Shaping a minibinder for a fungal nitroreductase surface

A binder for this site has to cover nonpolar side chains that lie among long, positively charged arginines and lysines. Burying the nonpolar patches is favorable, but burying a charge or polar group without a partner is costly. The target is a nitroreductase domain-containing protein from Aspergillaceae, and the binder is a helical miniprotein of 74 residues.

Target sequence: MSGSSTLLAALAGRRSYYALRRESPIPDSKIKSILNQIVLQTPSAFNSQTTRILVLLKQEHGKLWDIVKDSLLTRIGAERYQKTAPKIDGFRAAYGTVLFYEDQTVVADHKAKFASYAEHFEAWSEQTSGMHQLIAWTALETEGFGANLQHYNPIIDDKVASTFEVPAQWKLRAQLVFGVPEGGPPPPKEKKPLEELIRVVGDDSN

Starting binder: SSEERDELVEKQEEIFEKYKAGELSIDELAEQLKELFEEFGSNLDNIALFIVVANDFDLDSSEIYYELVKRGLI

Predicted starting complex, target first:
Amino acid sequence: MSGSSTLLAALAGRRSYYALRRESPIPDSKIKSILNQIVLQTPSAFNSQTTRILVLLKQEHGKLWDIVKDSLLTRIGAERYQKTAPKIDGFRAAYGTVLFYEDQTVVADHKAKFASYAEHFEAWSEQTSGMHQLIAWTALETEGFGANLQHYNPIIDDKVASTFEVPAQWKLRAQLVFGVPEGGPPPPKEKKPLEELIRVVGDDSN
Amino acid sequence: SSEERDELVEKQEEIFEKYKAGELSIDELAEQLKELFEEFGSNLDNIALFIVVANDFDLDSSEIYYELVKRGLI
Repeated sequence: MSGSSTLLAALAGRRSYYALRRESPIPDSKIKSILNQIVLQTPSAFNSQTTRILVLLKQEHGKLWDIVKDSLLTRIGAERYQKTAPKIDGFRAAYGTVLFYEDQTVVADHKAKFASYAEHFEAWSEQTSGMHQLIAWTALETEGFGANLQHYNPIIDDKVASTFEVPAQWKLRAQLVFGVPEGGPPPPKEKKPLEELIRVVGDDSN
Repeated sequence: SSEERDELVEKQEEIFEKYKAGELSIDELAEQLKELFEEFGSNLDNIALFIVVANDFDLDSSEIYYELVKRGLI
């Protein structure tokens, strides 16, 4: 078994699971331990560590999805909400949600400190957020969870912040919903041919 | 108004139908959504309508969301 094979198997197994139960195959302390390692080990430009994570489990996760429901109902009304209701109810039925934030004060401080790179820090902040999202998703699914990634920001941000006392400078980027999946993995997705995606120059294959 | 919201929904549905049919690239989809938000406004009510209409078409919000963020729409 090669040194990368465990990682690549975990990556290949990561899928979007939507039918989730409010159950966990591991203790809450293990969930916390996994996420602690992720925020410490995931790289960021200039080691800026701009990513912040809020983890909502069980009842607190339910409050989040109640906020999403109420935000949508208020803005679009019950008739238009009815078609979306099964999706929101499904997310609510899961075990927890990981919320990914980027600390805008840290971004601004780095722009000022490294002025010649100032124009890049927003993009680098988004890049490290994406890295955290992928690693957290993958790690949780290797423990027996299913998960899916959602983007109900910006319509929930203010109410989430007031409800969970989120600092004003934290900008919400994504919501990773997780729980025990109800069924097997979804069907494979079609992929572009590899020659459209990767080109190797300088190999010994000729 | 209710009439404006119905028009916004209808136009979004037309754009999403073309995208699902392969008639629009992701870049073209994002550009047409940008034009729509410029016409109707990018307030939170219209963003909520976008989310719900996208859900009706089973569109992956990550696929569309990133393009809209890249273009400064949300």

Every structure and outcome here is a computer prediction, and none has been measured.

At the start, binder helix 3 supplies most of the interface, lying against target R75, I76, Y152, P154 and I155. Helix 1 reaches target R80, and helix 4 meets the target loop around H151. Each trial mutates the incumbent, the best design so far, and is compared with it.

Trial 1 changes L to I at position 49 and I to F at position 51. My guess, from the prediction, is that the pair greatly weakens binding. In helix 3, binder L49 rests on target I76, while binder I51 fits against target Y152 and I155. The variant has no reliable docked arrangement. Both positions stay nonpolar, so the altered branching or the bulky ring may be a problem of shape.

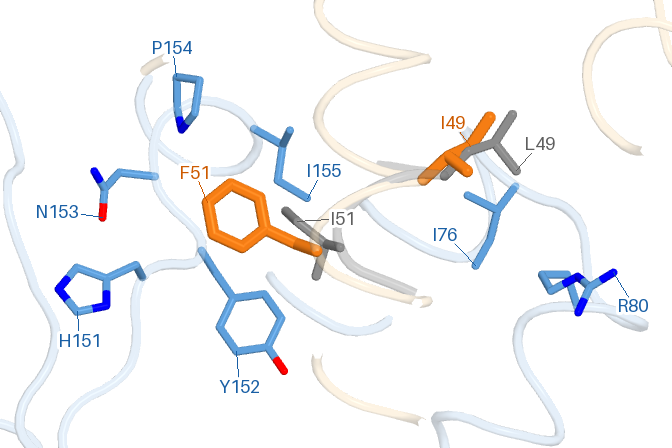
I to F at 51 and L to I at 49 near target I76, Y152 and I155, with old side chains gray, new ones orange and target residues blue. Throughout, dashed lines are the polar contacts of just the one model drawn; the text counts only contacts that most of the models share.

Trial 2 changes A to I at position 48 and N to Y at position 55. If these mutations are made, the binder is predicted to bind far worse. Binder A48 lies against target R75 and I155, and binder N55 hydrogen-bonds to target Y152 and, through a backbone bond, to K87. Both replacements add bulk to the contact face of helix 3 and might crowd it, but the model cannot place the variant with confidence.

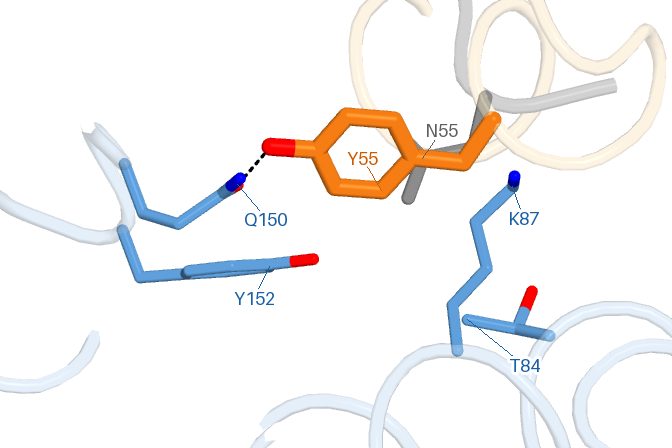
N to Y at 55, with target T84, K87, Q150 and Y152.

Trial 3 changes D to Q at position 6 and I to V at position 51. According to the prediction, this makes the binder worse at holding the target. Neutral Q6 in helix 1 gives up the salt bridge to target R80, and the shorter V51 keeps target Y152 but loses I155. Binder V52 and D56 pick up R80, apparently without making up for the losses.

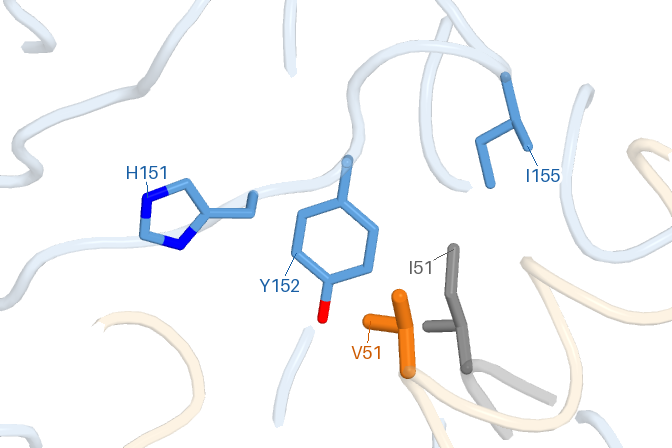
I to V at 51, with target H151, Y152 and I155.

Trial 4 changes D to E at position 45 and D to Q at position 58. The resulting sequence is predicted to bind more loosely. Binder E45 preserves the packing and salt bridge with target R75, whereas Q58, in the loop after helix 3, drops the salt bridge to target K87. The missing charge is the visible suspect, though the longer acid could also carry a cost.

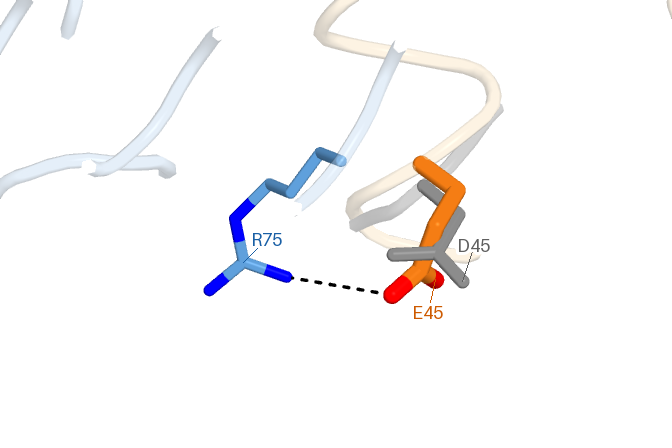
D to E at 45, beside target R75.

Trial 5 changes D to Q at position 45 and A to L at position 48. The likely effect, as modelled, is that binding gets much weaker. Both binder residues originally touch target R75. Glutamine removes the charge paired with that arginine, and leucine needs more room beside it. No dependable complex emerges to show which matters more.

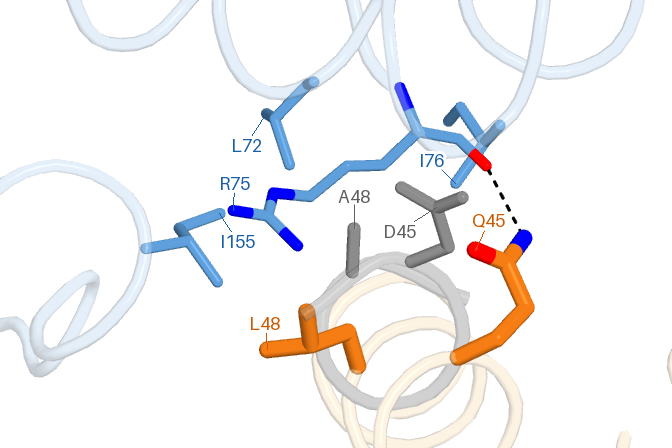
A to L at 48 and D to Q at 45, with target L72, R75, I76 and I155.

Trial 6 changes I to A at position 51 and Y to F at position 65. I expect from the model that binding weakens sharply. Alanine removes most of the side chain that covers target Y152 and I155. In helix 4, phenylalanine keeps the ring that lies on target H151 but lacks the hydroxyl for bonding to target N153 and R173. Either loss could explain why the variant finds no convincing placement.

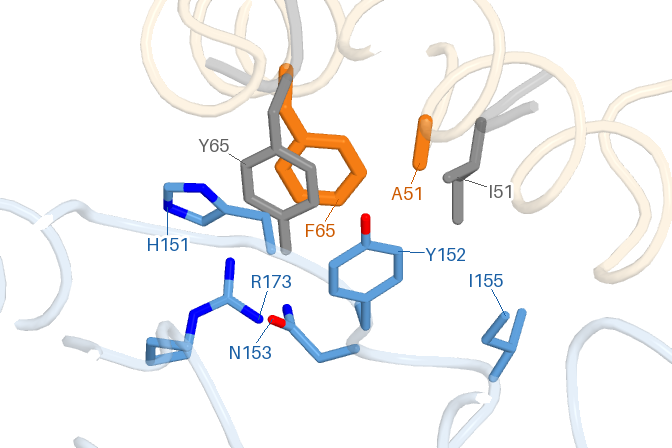
Y to F at 65 and I to A at 51, with target H151, Y152, N153, I155 and R173.

Trial 7 changes A to R at position 48 and S to L at position 61. With these in place, the binder is expected to bind far worse. Arginine would put a long, positive side chain next to target R75, and leucine enlarges a helix 4 residue that only grazes target H151. Repulsion and crowding are plausible, although the docking is too uncertain to show either.

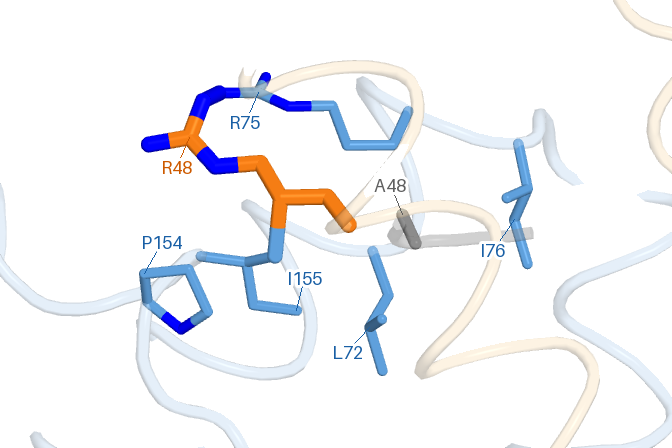
A to R at 48, with target L72, R75, I76, P154 and I155.

Trial 8 changes V to A at position 53 and E to L at position 67. The prediction is that this makes the binder better at holding the target. Neither position, in helices 3 and 4 respectively, keeps a steady target contact before or after. Elsewhere, binder S61 now meets target L149, binder I74 meets target P154, and binder Y65 trades its hydrogen bonds to target N153 and R173 for one to E126. Binder N55 loses its bond to target Y152.

These exchanges do not clearly explain the gain. Alanine and leucine both favor helices, so the mutations may act through the binder's own structure. Both are carried into the new incumbent.

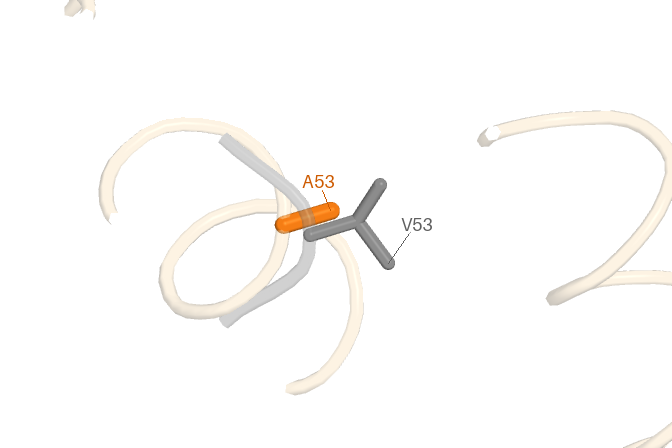
V to A at 53, with no target residue close enough to be drawn.

Trial 9 changes R to A at position 5 and A to E at position 48. This sequence is computed to bind far more loosely, and its position on the target is unresolved. Removing binder R5 should relieve a like charge near target R80. Glutamate at 48 might seem a partner for target R75, but it also pushes a larger, charged group toward nonpolar I155, which may outweigh any attraction.

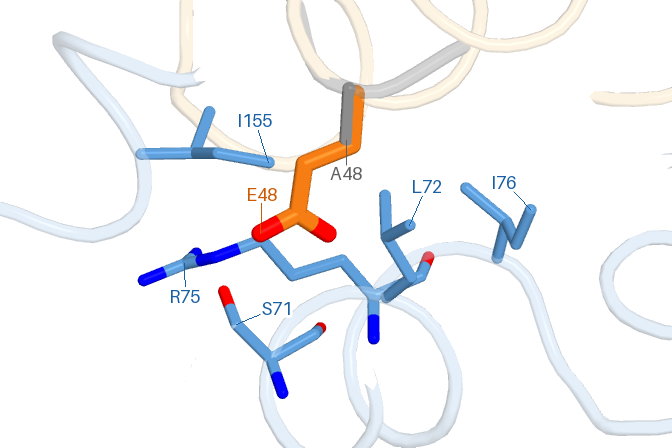
A to E at 48, laid onto the earlier design's pose, with target S71, L72, R75, I76 and I155.

Trial 10 changes L to I at position 44 and L to Y at position 68. The predicted effect is that binding gets weaker. Binder I44 in helix 3 keeps target R75 and P154 and adds I155. In helix 4, Y68 turns a glancing contact into packing on target H151 and hydrogen bonds to the backbone of H151 and N153. However, binder D45 no longer packs on target R75, binder I47 leaves target I155, and binder Y65 loses target E126. The new contacts seem to come at the expense of established ones.

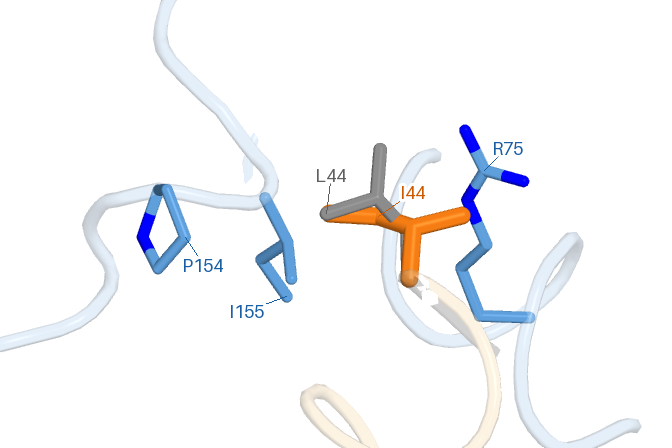
L to I at 44, with target R75, P154 and I155.

Trial 11 changes E to A at position 13 and N to T at position 55. My guess, following the model, is that binding weakens. Position 13 in helix 1 has no lasting target contact either way. Binder T55 retains the backbone hydrogen bond to target K87 but stops packing against it, and its branching may also suit a helix poorly. A new bond from binder R5 to the backbone of target R75 apparently does not compensate.

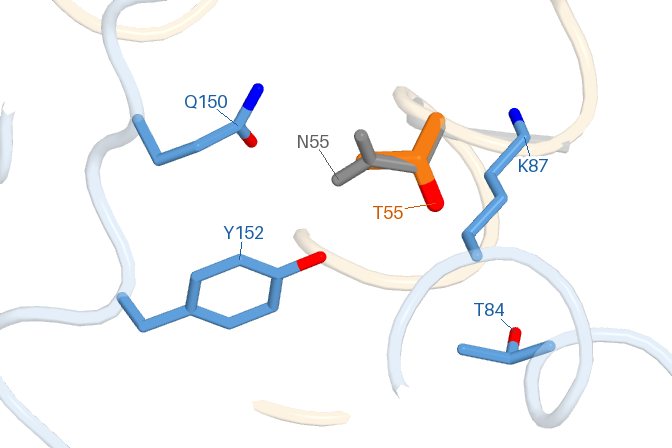
N to T at 55, with target T84, K87, Q150 and Y152.

Trial 12 changes E to N at position 13 and D to S at position 56. If both are made, the binder is predicted to bind about equally well. Position 13 still has no steady contact. Binder D56 only brushes target K83, T84 and K87 in this incumbent, and serine brushes just K87, so there seems little to lose. The incumbent stays.

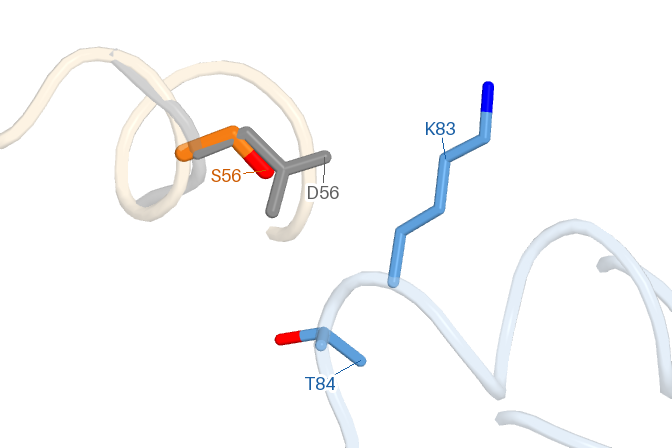
D to S at 56, with target K83 and T84.

Trial 13 changes R to Q at position 5 and N to H at position 55. According to the prediction, the binder becomes better at holding the target. Binder Q5 removes the positive charge near target R80 and hydrogen-bonds to the backbone of target R75. Binder H55 keeps the contacts with target K87, and both packs against and hydrogen-bonds to target Y152, as a compact polar ring can.

Binder S61 also gains hydrogen bonds to target H151 and the L149 backbone, while binder V52 loses target L72 and binder D58 loses its salt bridge to target K87. Either mutation could account for the improvement, and both enter the new incumbent.

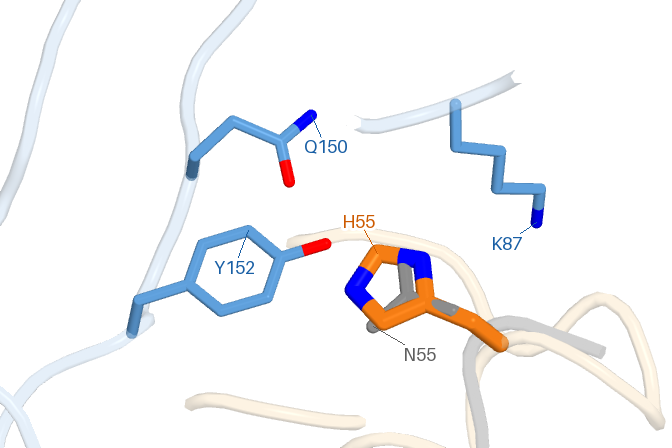
N to H at 55, with target K87, Q150 and Y152.

Trial 14 changes L to E at position 44 and Y to F at position 65. The sequence containing them is expected to bind more loosely. Binder E44 gains a salt bridge to target R75 but gives up packing on P154. Binder F65 stays on target H151 but cannot hydrogen-bond to E126, and binder S61 loses its bond to the target L149 backbone. An extra charge pair seems a poor exchange for these contacts.

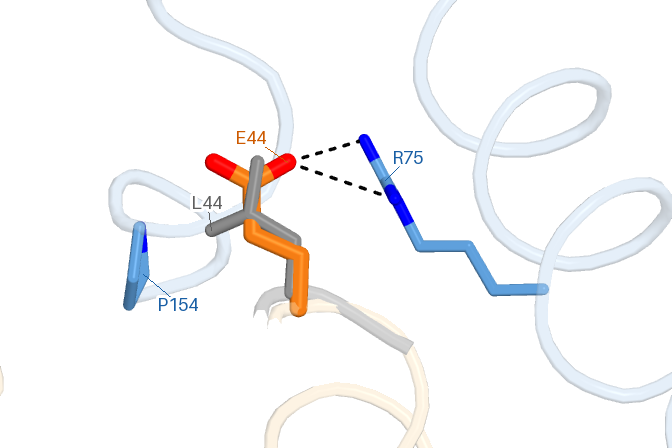
L to E at 44, with target R75 and P154.

Trial 15 changes A to L at position 48 and S to Y at position 61. The likely effect, by computation, is much weaker binding. Leucine again enlarges the residue facing target R75 and I155, while tyrosine replaces a small serine that bonds to target L149 and H151. The model finds no trustworthy fit, perhaps because neither spot has room to spare.

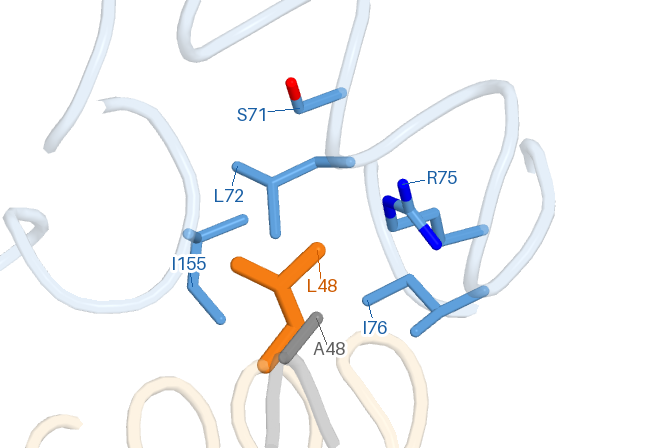
A to L at 48, with target S71, L72, R75, I76 and I155.

Trial 16 changes L to I at position 44 and D to E at position 56. I expect from the prediction that these mutations weaken binding. Binder E56 lies against target K83 just as the aspartate does, while binder I44 keeps target R75 but swaps P154 for I155. Isoleucine retains P154 in trial 10, which also fares worse, so that lost contact cannot be the whole explanation. Leucine's shape may simply fit better.

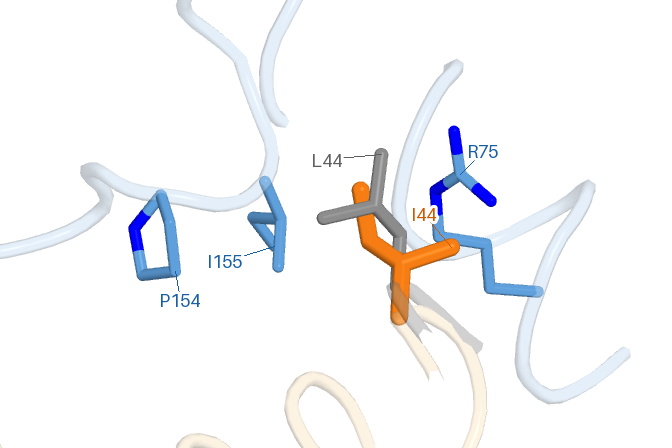
L to I at 44, with target R75, P154 and I155.

Trial 17 changes A to I at position 48 and D to Y at position 58. If these are made, the binder is predicted to bind far worse, with no secure placement. Binder D58 makes only a marginal contact with target K87 in this incumbent. Suspicion therefore falls on the larger side chain against target R75 and I155, although tyrosine could also disturb the binder's loop.

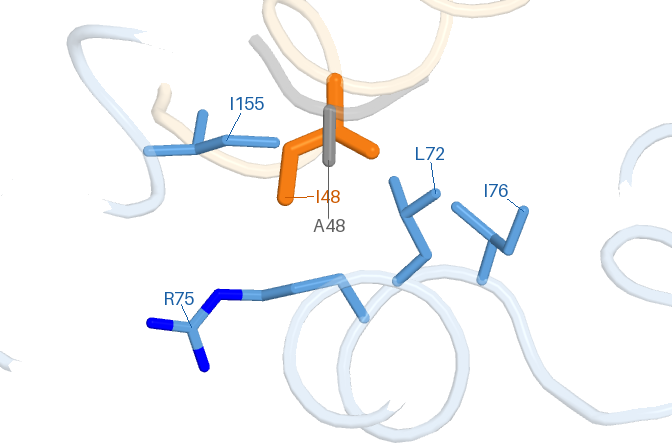
A to I at 48, with target L72, R75, I76 and I155.

Trial 18 changes A to Y at position 48 and L to F at position 49. According to the prediction, the binder becomes far worse at holding the target. Binder Y48 adds contacts with target S71, L72 and the I155 backbone, and binder F49 reaches target R80 as well as I76. Yet binder Q5 loses its bond to target R75, binder L44 leaves target P154, and binder I74 leaves target N153. The rings may be shifting the binder out of its close fit.

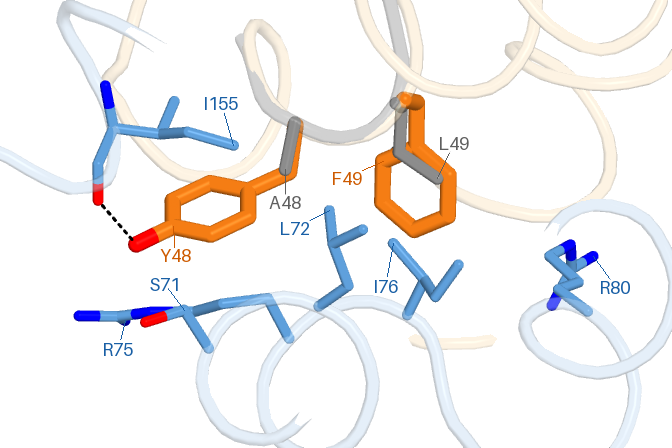
A to Y at 48 and L to F at 49, with target S71, L72, R75, I76, R80 and I155.

The best design is the incumbent from trial 13, carrying R to Q at position 5, V to A at position 53, N to H at position 55 and E to L at position 67. It is predicted to bind far better than the start, with a confidently modelled interface.

Final binder: SSEEQDELVEKQEEIFEKYKAGELSIDELAEQLKELFEEFGSNLDNIALFIVAAHDFDLDSSEIYYLLVKRGLI

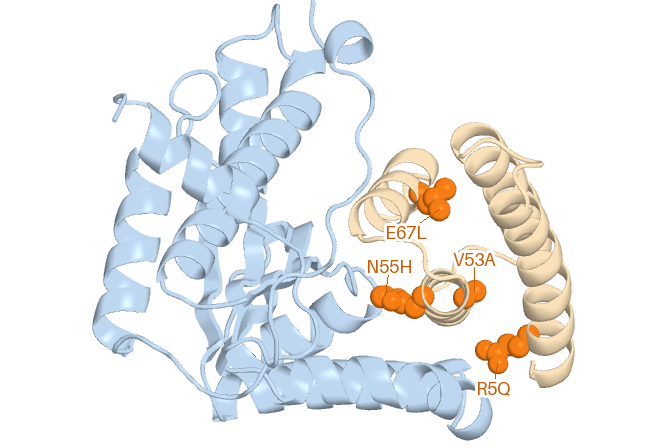
The final complex, with the target pale blue, the binder pale orange and the side chains that differ from the start as orange spheres.

Because the mutations come in pairs, lessons about single positions are inferences. The predictions favor a closely fitted nonpolar face on binder helix 3: L44, I47, L49, I51 and V52 covering target I76, Y152, P154 and I155, with small A48 against target R75 and I155. Around that face they favor acidic binder D6 and D45 for target R80 and R75, neutral Q5 near those arginines, and a polar ring, H55, between target K87 and Y152. In helix 4 they favor the small hydroxyl side chain of S61 for target L149 and H151, and Y65 with its hydroxyl for target E126. Away from the contact face, they favor binder A53 and L67 together.

Above all, the predictions argue against enlarging position 48, since every such variant fares far worse, whatever its chemistry. They also discourage resizing I51, replacing L44, putting bulk at 61, and adding contacts that displace those already in place.